# Substitutions in a minibinder against molybdopterin-guanine dinucleotide biosynthesis protein A

The binder covers a largely acidic surface of its target, bacterial molybdopterin-guanine dinucleotide biosynthesis protein A. The site takes in the N-terminal segment, an aspartate-bearing strand and loop, and several neighboring hydrophobic side chains. All structures and binding effects described here are computed estimates, which only experiments could confirm.

Target sequence: MLQDITFVEPLNNYQLHLRFEDNLEGIIDLQKQIEFSGVFEPLKNPDYFAQVKVNPELGTIQWPNGADLDPDVLYAALEI

Starting 75-residue minibinder: SLEELLKNRVKRLYRAYTGSKEPDIYILSMEEDEIDGEKVMIIEAEDEDGDEYKFIIYVPPAPPHPHPKDKIIKQ

Co-folded model of the target and the binder:
Amino acid sequence: MLQDITFVEPLNNYQLHLRFEDNLEGIIDLQKQIEFSGVFEPLKNPDYFAQVKVNPELGTIQWPNGADLDPDVLYAALEI
Amino acid sequence: SLEELLKNRVKRLYRAYTGSKEPDIYILSMEEDEIDGEKVMIIEAEDEDGDEYKFIIYVPPAPPHPHPKDKIIKQ
């Protein structure tokens, strides 16, 4: 049911290399998944984008201002 | 669906708050509200022990995504 993200690597052009706990793995173009507005506005700066980390308590990926992304949307995107 | 995303967010917040690996939490009600001009969903829920929780989940315009002010409150 819940699939936690266990690995994230920021890549160029606002892409993320993700791996989930069931070993589903791939590259997400984040510009296609969300708008960089509101709490995500800082992502426009590549140096800030690169500060992404896994939050193991929630199973999400998170940026320094506390914004995170719901893994379920990202998981569905990789299954395609 | 928005409902499925909200249910999963509730489960993640509950799991993080309690440390449970298998979050058995049951939604009792959902109600839209607004805090400081931002749309939220107020969710009441109950776990298997009968403890009740209130979730405040910010629901930005589509597509929905988590918000750093999302919270769980044990009641």

Two parts of the starting binder meet the target. In its first helix, Arg9, Arg12 and Arg15 form salt bridges with target aspartates, flanked by contacts from Leu5, Asn8 and Ala16. A binder loop, from His65 to Pro68, lies against target Val39, Phe40 and the stretch from Gly66 to Asp70. Each mutant is made from, and compared with, the best design so far, called the baseline.

1. N8L is disfavored by the calculation. In the first helix, Asn8 rests against target Leu2 and hydrogen-bonds to target Asp72. A leucine side chain cannot make that bond, which may be the cause, but the mutant cannot be placed reliably on the target, so its contacts are unknown.

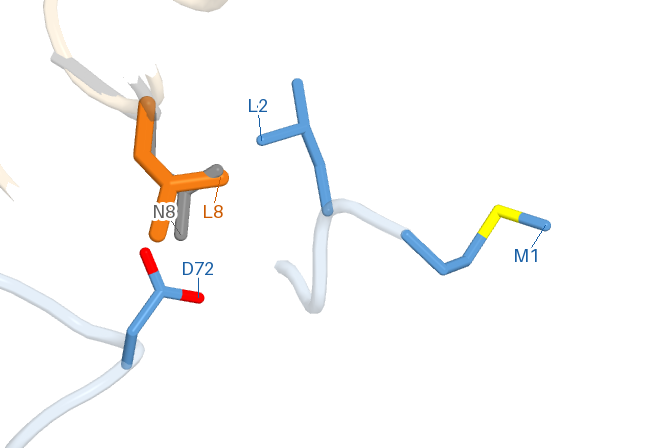
N8L, with the old side chain in gray, the new one in orange, and target Met1, Leu2 and Asp72 in blue. These views use one predicted model apiece and draw its polar contacts as dashes; the text goes by what most predictions agree on, which may be fewer bonds.

2. P66G is predicted to improve binding and becomes the baseline. The loop proline lies against target Asp68, Leu69 and Asp70, whereas glycine forms a backbone-to-backbone hydrogen bond with Asp68. Proline lacks an amide hydrogen and restricts the chain, so its removal plausibly lets the loop pair with the target strand. Binder Arg12 also gains contact with target Leu58, and binder Pro63 with target Ile34.

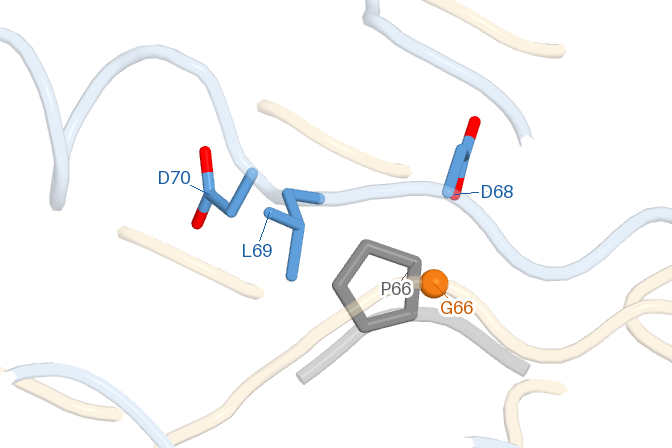
P66G beside target Asp68, Leu69 and Asp70.

3. With R9Y, the modelled interaction gets weaker. The helix arginine forms a salt bridge with target Asp68, while tyrosine only grazes target Asp70. Contacts of binder Lys11 with target Leu2 and binder Pro63 with target Ile34 also disappear. A neutral ring appears to be a poor exchange for a positive charge among these carboxylates.

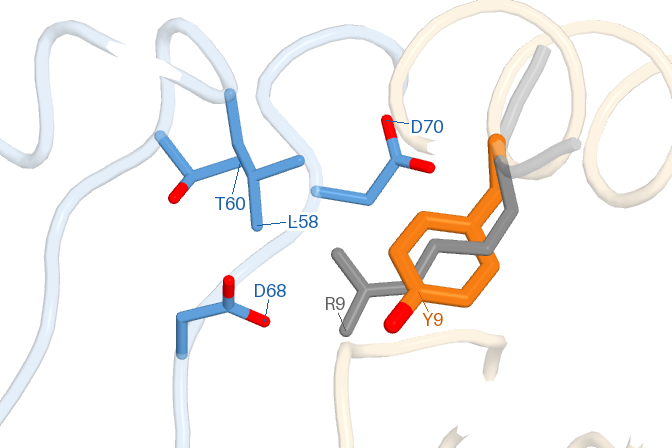
R9Y with target Leu58, Thr60, Asp68 and Asp70.

4. A16Y is expected to reduce affinity. Ala16, in the helix, touches target Glu57 and Leu58. Tyrosine keeps both contacts and adds a hydrogen bond to Glu57, but binder Arg12 loses its packing against Leu58. The large ring may disturb its neighbor more than the new bond can repay.

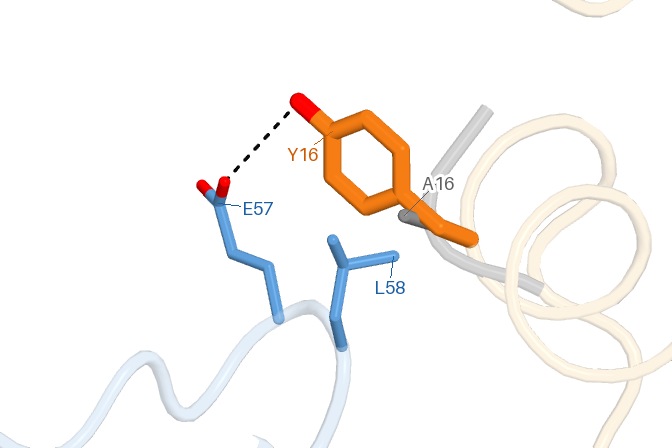
A16Y next to target Glu57 and Leu58.

5. The G66K mutant is less likely to bind, by the model. Lysine retains the backbone hydrogen bond to target Asp68 and also leans against that residue, so the contacts do not explain the decline. Since glycine is preferred to both proline and lysine, the loop may need its conformational freedom.

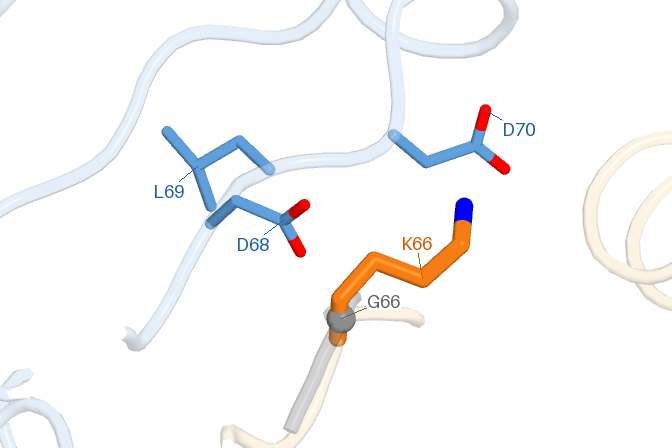
G66K alongside target Asp68, Leu69 and Asp70.

6. L5Y leaves predicted binding about the same, and the baseline keeps leucine. Near the start of the helix, a hydrophobic contact with target Val73 gives way to one between tyrosine and target Asp70, while binder Pro63 loses touch with target Ile34. These differences seem either minor or mutually offsetting.

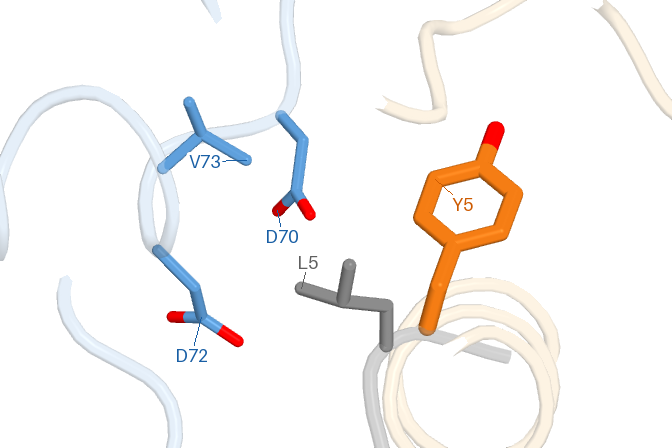
L5Y near target Asp70, Asp72 and Val73.

7. R12L is predicted to impair binding severely. From the helix, Arg12 forms salt bridges with target Asp4 and Asp72, hydrogen-bonds to the backbone of Gln3 and Leu58, and nestles against Leu2, Leu58 and Pro71. The model finds no dependable binding arrangement for the mutant. The likely reason is that leucine supplies neither the charge nor the hydrogen-bond donors of this network.

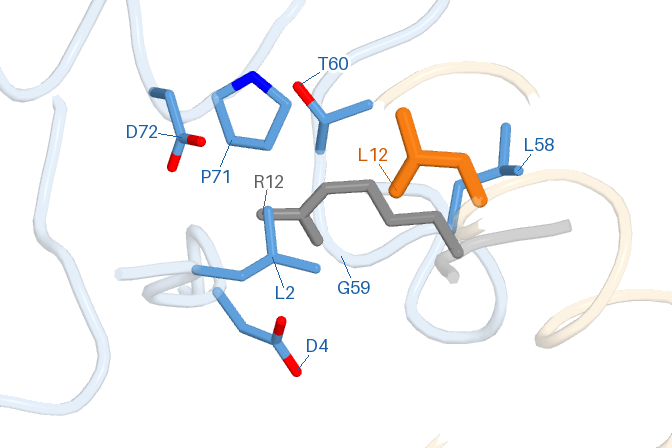
R12L among target Leu2, Asp4, Leu58, Pro71 and Asp72.

8. The calculation is essentially indifferent to P63A, which is not carried forward. Proline and alanine both touch target Ile34 from this loop position, and binder Pro64 picks up a contact with target Val73. The ring at position 63 thus appears dispensable in this baseline.

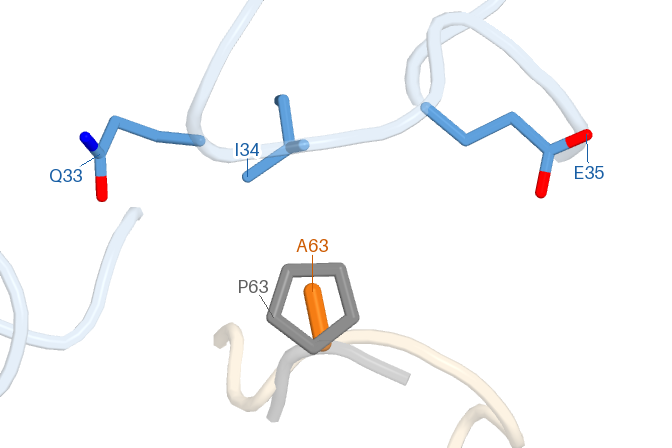
P63A with target Gln33, Ile34 and Glu35.

9. L5W has little effect on expected affinity, so the baseline stands. Tryptophan trades the leucine's contact with target Val73 for packing and a hydrogen bond with target Asp70, and binder Arg9 gains a salt bridge to the same aspartate. Added interactions need not bring a net gain, perhaps because these polar groups are already well satisfied by water.

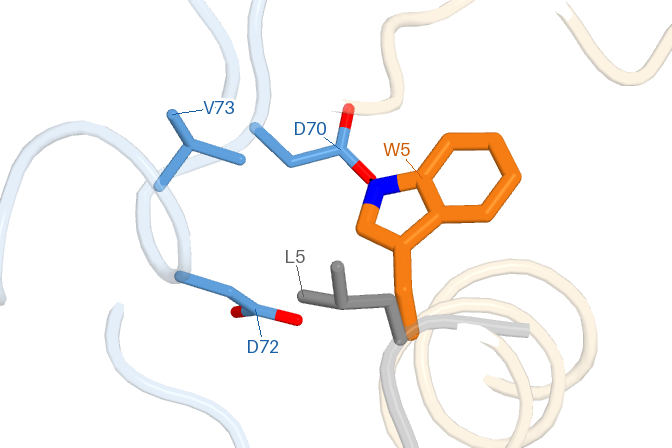
L5W beside target Asp70, Asp72 and Val73.

10. H65E is favored by the calculation and joins the baseline. The loop histidine contacts target Phe40, while glutamate reaches both Phe40 and Ile34. Binder Pro64 takes over the Ile34 contact from Pro63 and settles against target Asp70, forming a backbone hydrogen bond with it. Glutamate makes no salt bridge, so the benefit probably comes from a better-seated loop.

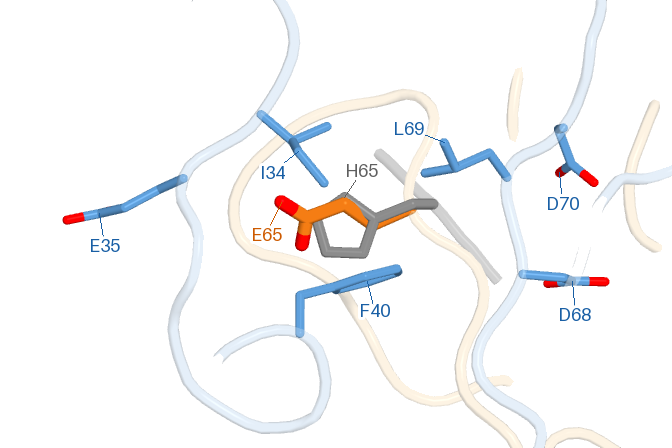
H65E with target Ile34, Glu35, Phe40 and Asp68 to Asp70.

11. The modelled interaction weakens with A62P. Neither alanine nor proline makes a persistent target contact at this loop position, so the contacts offer no explanation. Another proline ahead of binder Pro63 and Pro64 might constrain the backbone unfavorably.

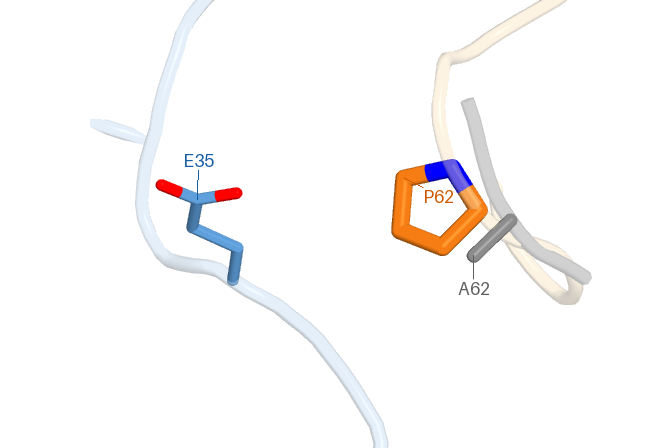
A62P near target Glu35.

12. H67E makes the design far less likely to bind, by the model. His67 lies against target Val39, but glutamate finds no lasting partner and the binder shifts on the target. Along the same loop, Pro64 loses its contacts with target Ile34 and Asp70, including the backbone hydrogen bond. Loss of the ring's packing and repulsion from the acidic surface could both contribute.

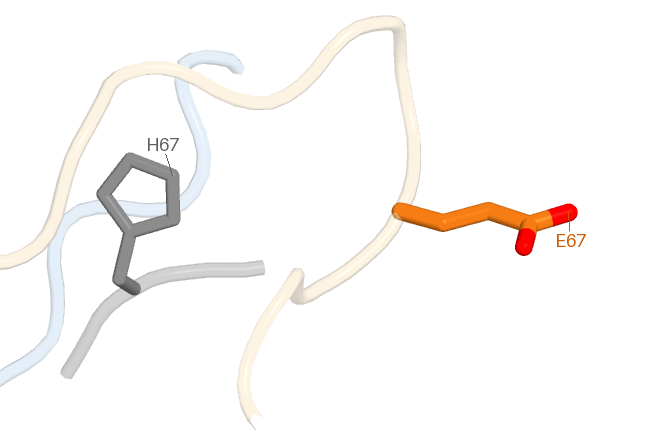
H67E, with the old binder laid onto the new pose and no target residue close enough to be drawn.

13. P64I is predicted to impair binding. In the current baseline, this loop proline sits among target Ile34, Leu69, Asp70, Val73 and Leu74. Isoleucine preserves the backbone hydrogen bond to Asp70, but its packing extends only to Ile34 and Val73. The compact ring seems to fit this mostly hydrophobic patch better than a branched chain does.

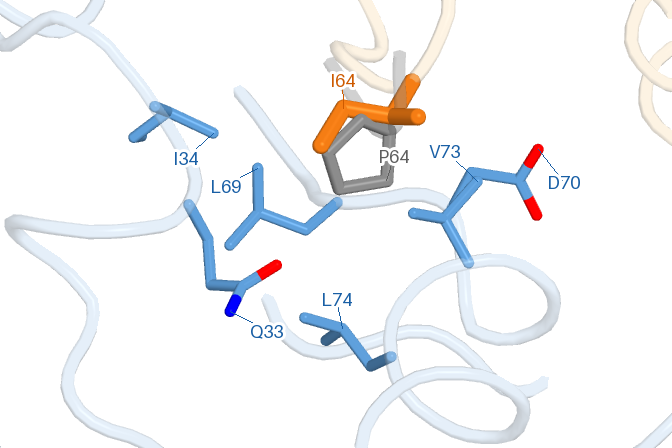
P64I among target Ile34, Leu69, Asp70, Val73 and Leu74.

14. The calculation strongly disfavors P68L. Pro68, in the loop, contacts target Val39, Gly66 and Ala67, and leucine keeps only the latter two. Although binder His67 gains contact with target Asp68, binder Pro64 loses its packing against target Ile34 and Asp70 and its backbone bond to Asp70. This suggests that the substitution unsettles the loop well beyond its own position.

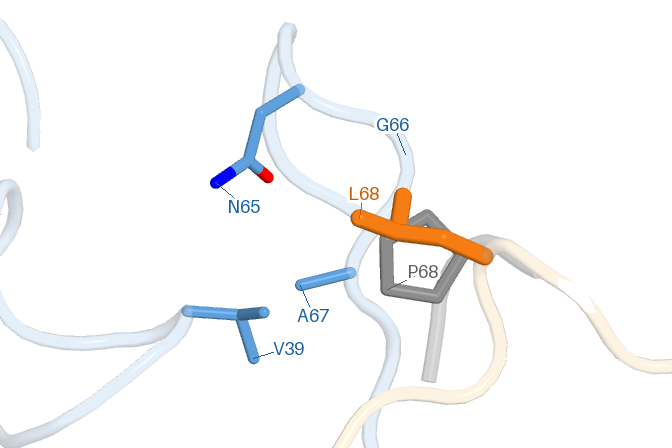
P68L with target Val39, Asn65, Gly66 and Ala67.

15. V40I is expected to enhance affinity and is carried forward. Position 40 lies in the binder's second strand, where neither residue is in regular contact with the target. At the interface, binder Pro64 merely loses its packing against target Asp70, which does not account for the gain. The extra methylene group may help indirectly, through the binder's own fold.

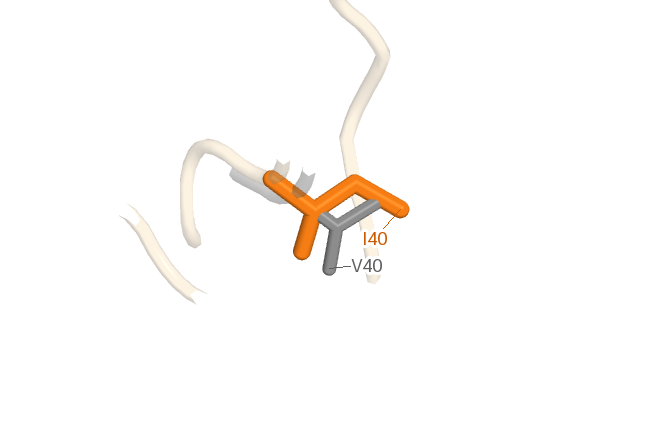
V40I, with no target residue near enough to be drawn.

16. With P68A, the modelled interaction gets much weaker. Alanine touches target Gly66 and forms a backbone hydrogen bond with it, but gives up the proline's contacts with target Val39 and Ala67. Binder Ala16 also loses target Leu58. Both a larger and a smaller replacement forfeit the Val39 contact, which points to a need for proline's shape or rigidity.

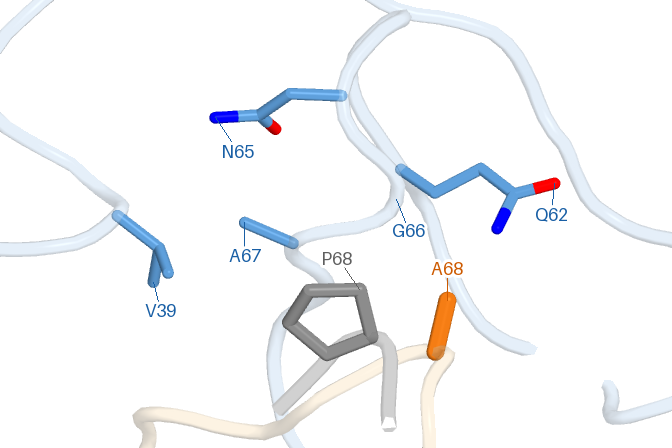
P68A beside target Val39, Gln62, Asn65, Gly66 and Ala67.

17. E65H, which restores the starting residue, is expected to reduce affinity sharply. Histidine keeps the contact with target Phe40 but not that with Ile34. Binder Pro63 now meets target Gln33 and Ile34, while binder Pro64 loses Ile34 and its backbone bond to target Asp70. This largely reverses the changes seen in mutant 10, supporting the inference that Glu65 helps position the loop.

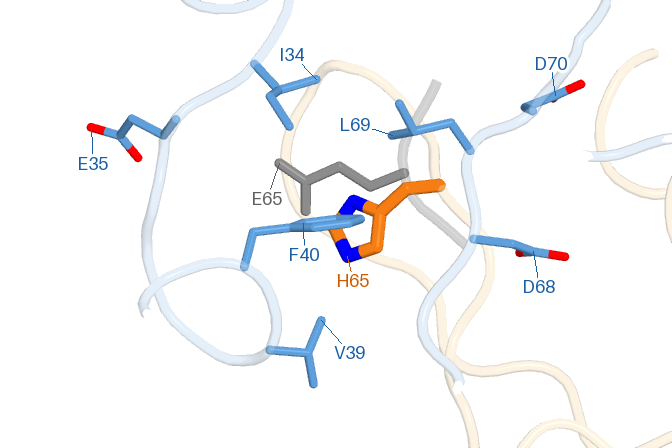
E65H with target Ile34, Val39, Phe40 and Asp68 to Asp70.

18. K11R is predicted to improve binding and is retained. Lysine and arginine both rest against target Leu2 from the helix, and no new contact explains the difference. The charge is unchanged, but the broad guanidinium group may cover the leucine somewhat better.

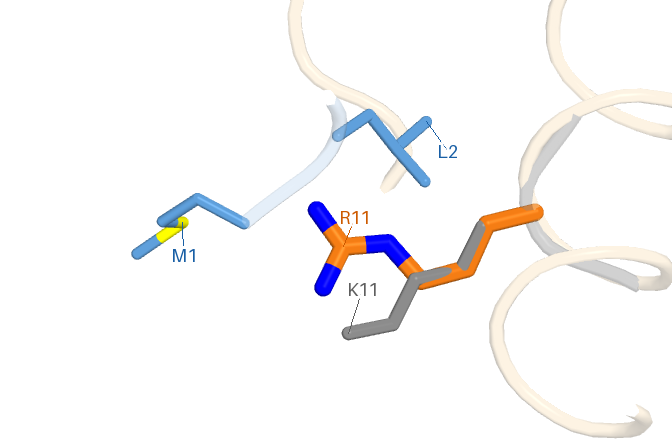
K11R next to target Met1 and Leu2.

The best design overall is K11R+V40I+H65E+P66G. The calculation strongly favors it over the starting binder, and its interface is predicted with confidence.

Final sequence: SLEELLKNRVRRLYRAYTGSKEPDIYILSMEEDEIDGEKIMIIEAEDEDGDEYKFIIYVPPAPPEGHPKDKIIKQ

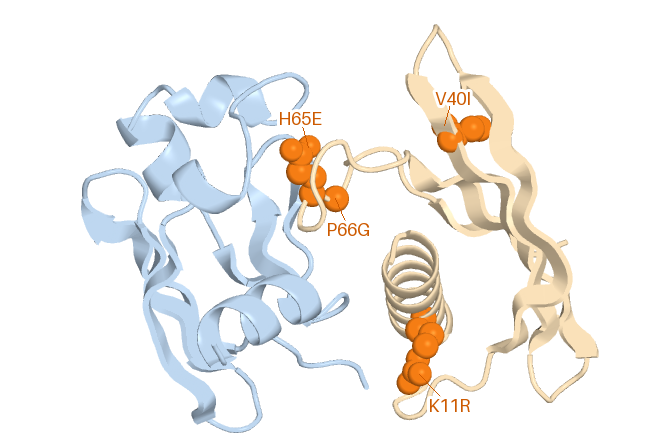
The whole final complex, with the target in pale blue, the binder in pale orange and the side chains that differ from the start as orange spheres.

Against this target, the predictions favor a helix that presents positive charge to the aspartates. Binder Arg12 is central, linking target Asp4 and Asp72 with nearby backbone groups, while Arg9 pairs with target Asp68 and Arg15 with target Asp4. Beside target Leu2, the model prefers arginine to lysine at binder position 11 and asparagine to leucine at 8. Alanine suits position 16 better than tyrosine, whereas position 5 accepts leucine, tyrosine or tryptophan about equally.

In the binder loop, the predictions favor a close fit and backbone pairing: Pro64 against target Ile34 and Val73 and bonded to Asp70, Glu65 against target Ile34 and Phe40, and Gly66 bonded to target Asp68. Binder His67 and Pro68 cover target Val39, and away from the interface isoleucine is preferred to valine at binder position 40. The largest predicted penalties come from leucine at 12, histidine at 65, glutamate at 67, and leucine or alanine at 68. Tyrosine at 9, proline at 62, isoleucine at 64, and proline or lysine at 66 are also disfavored.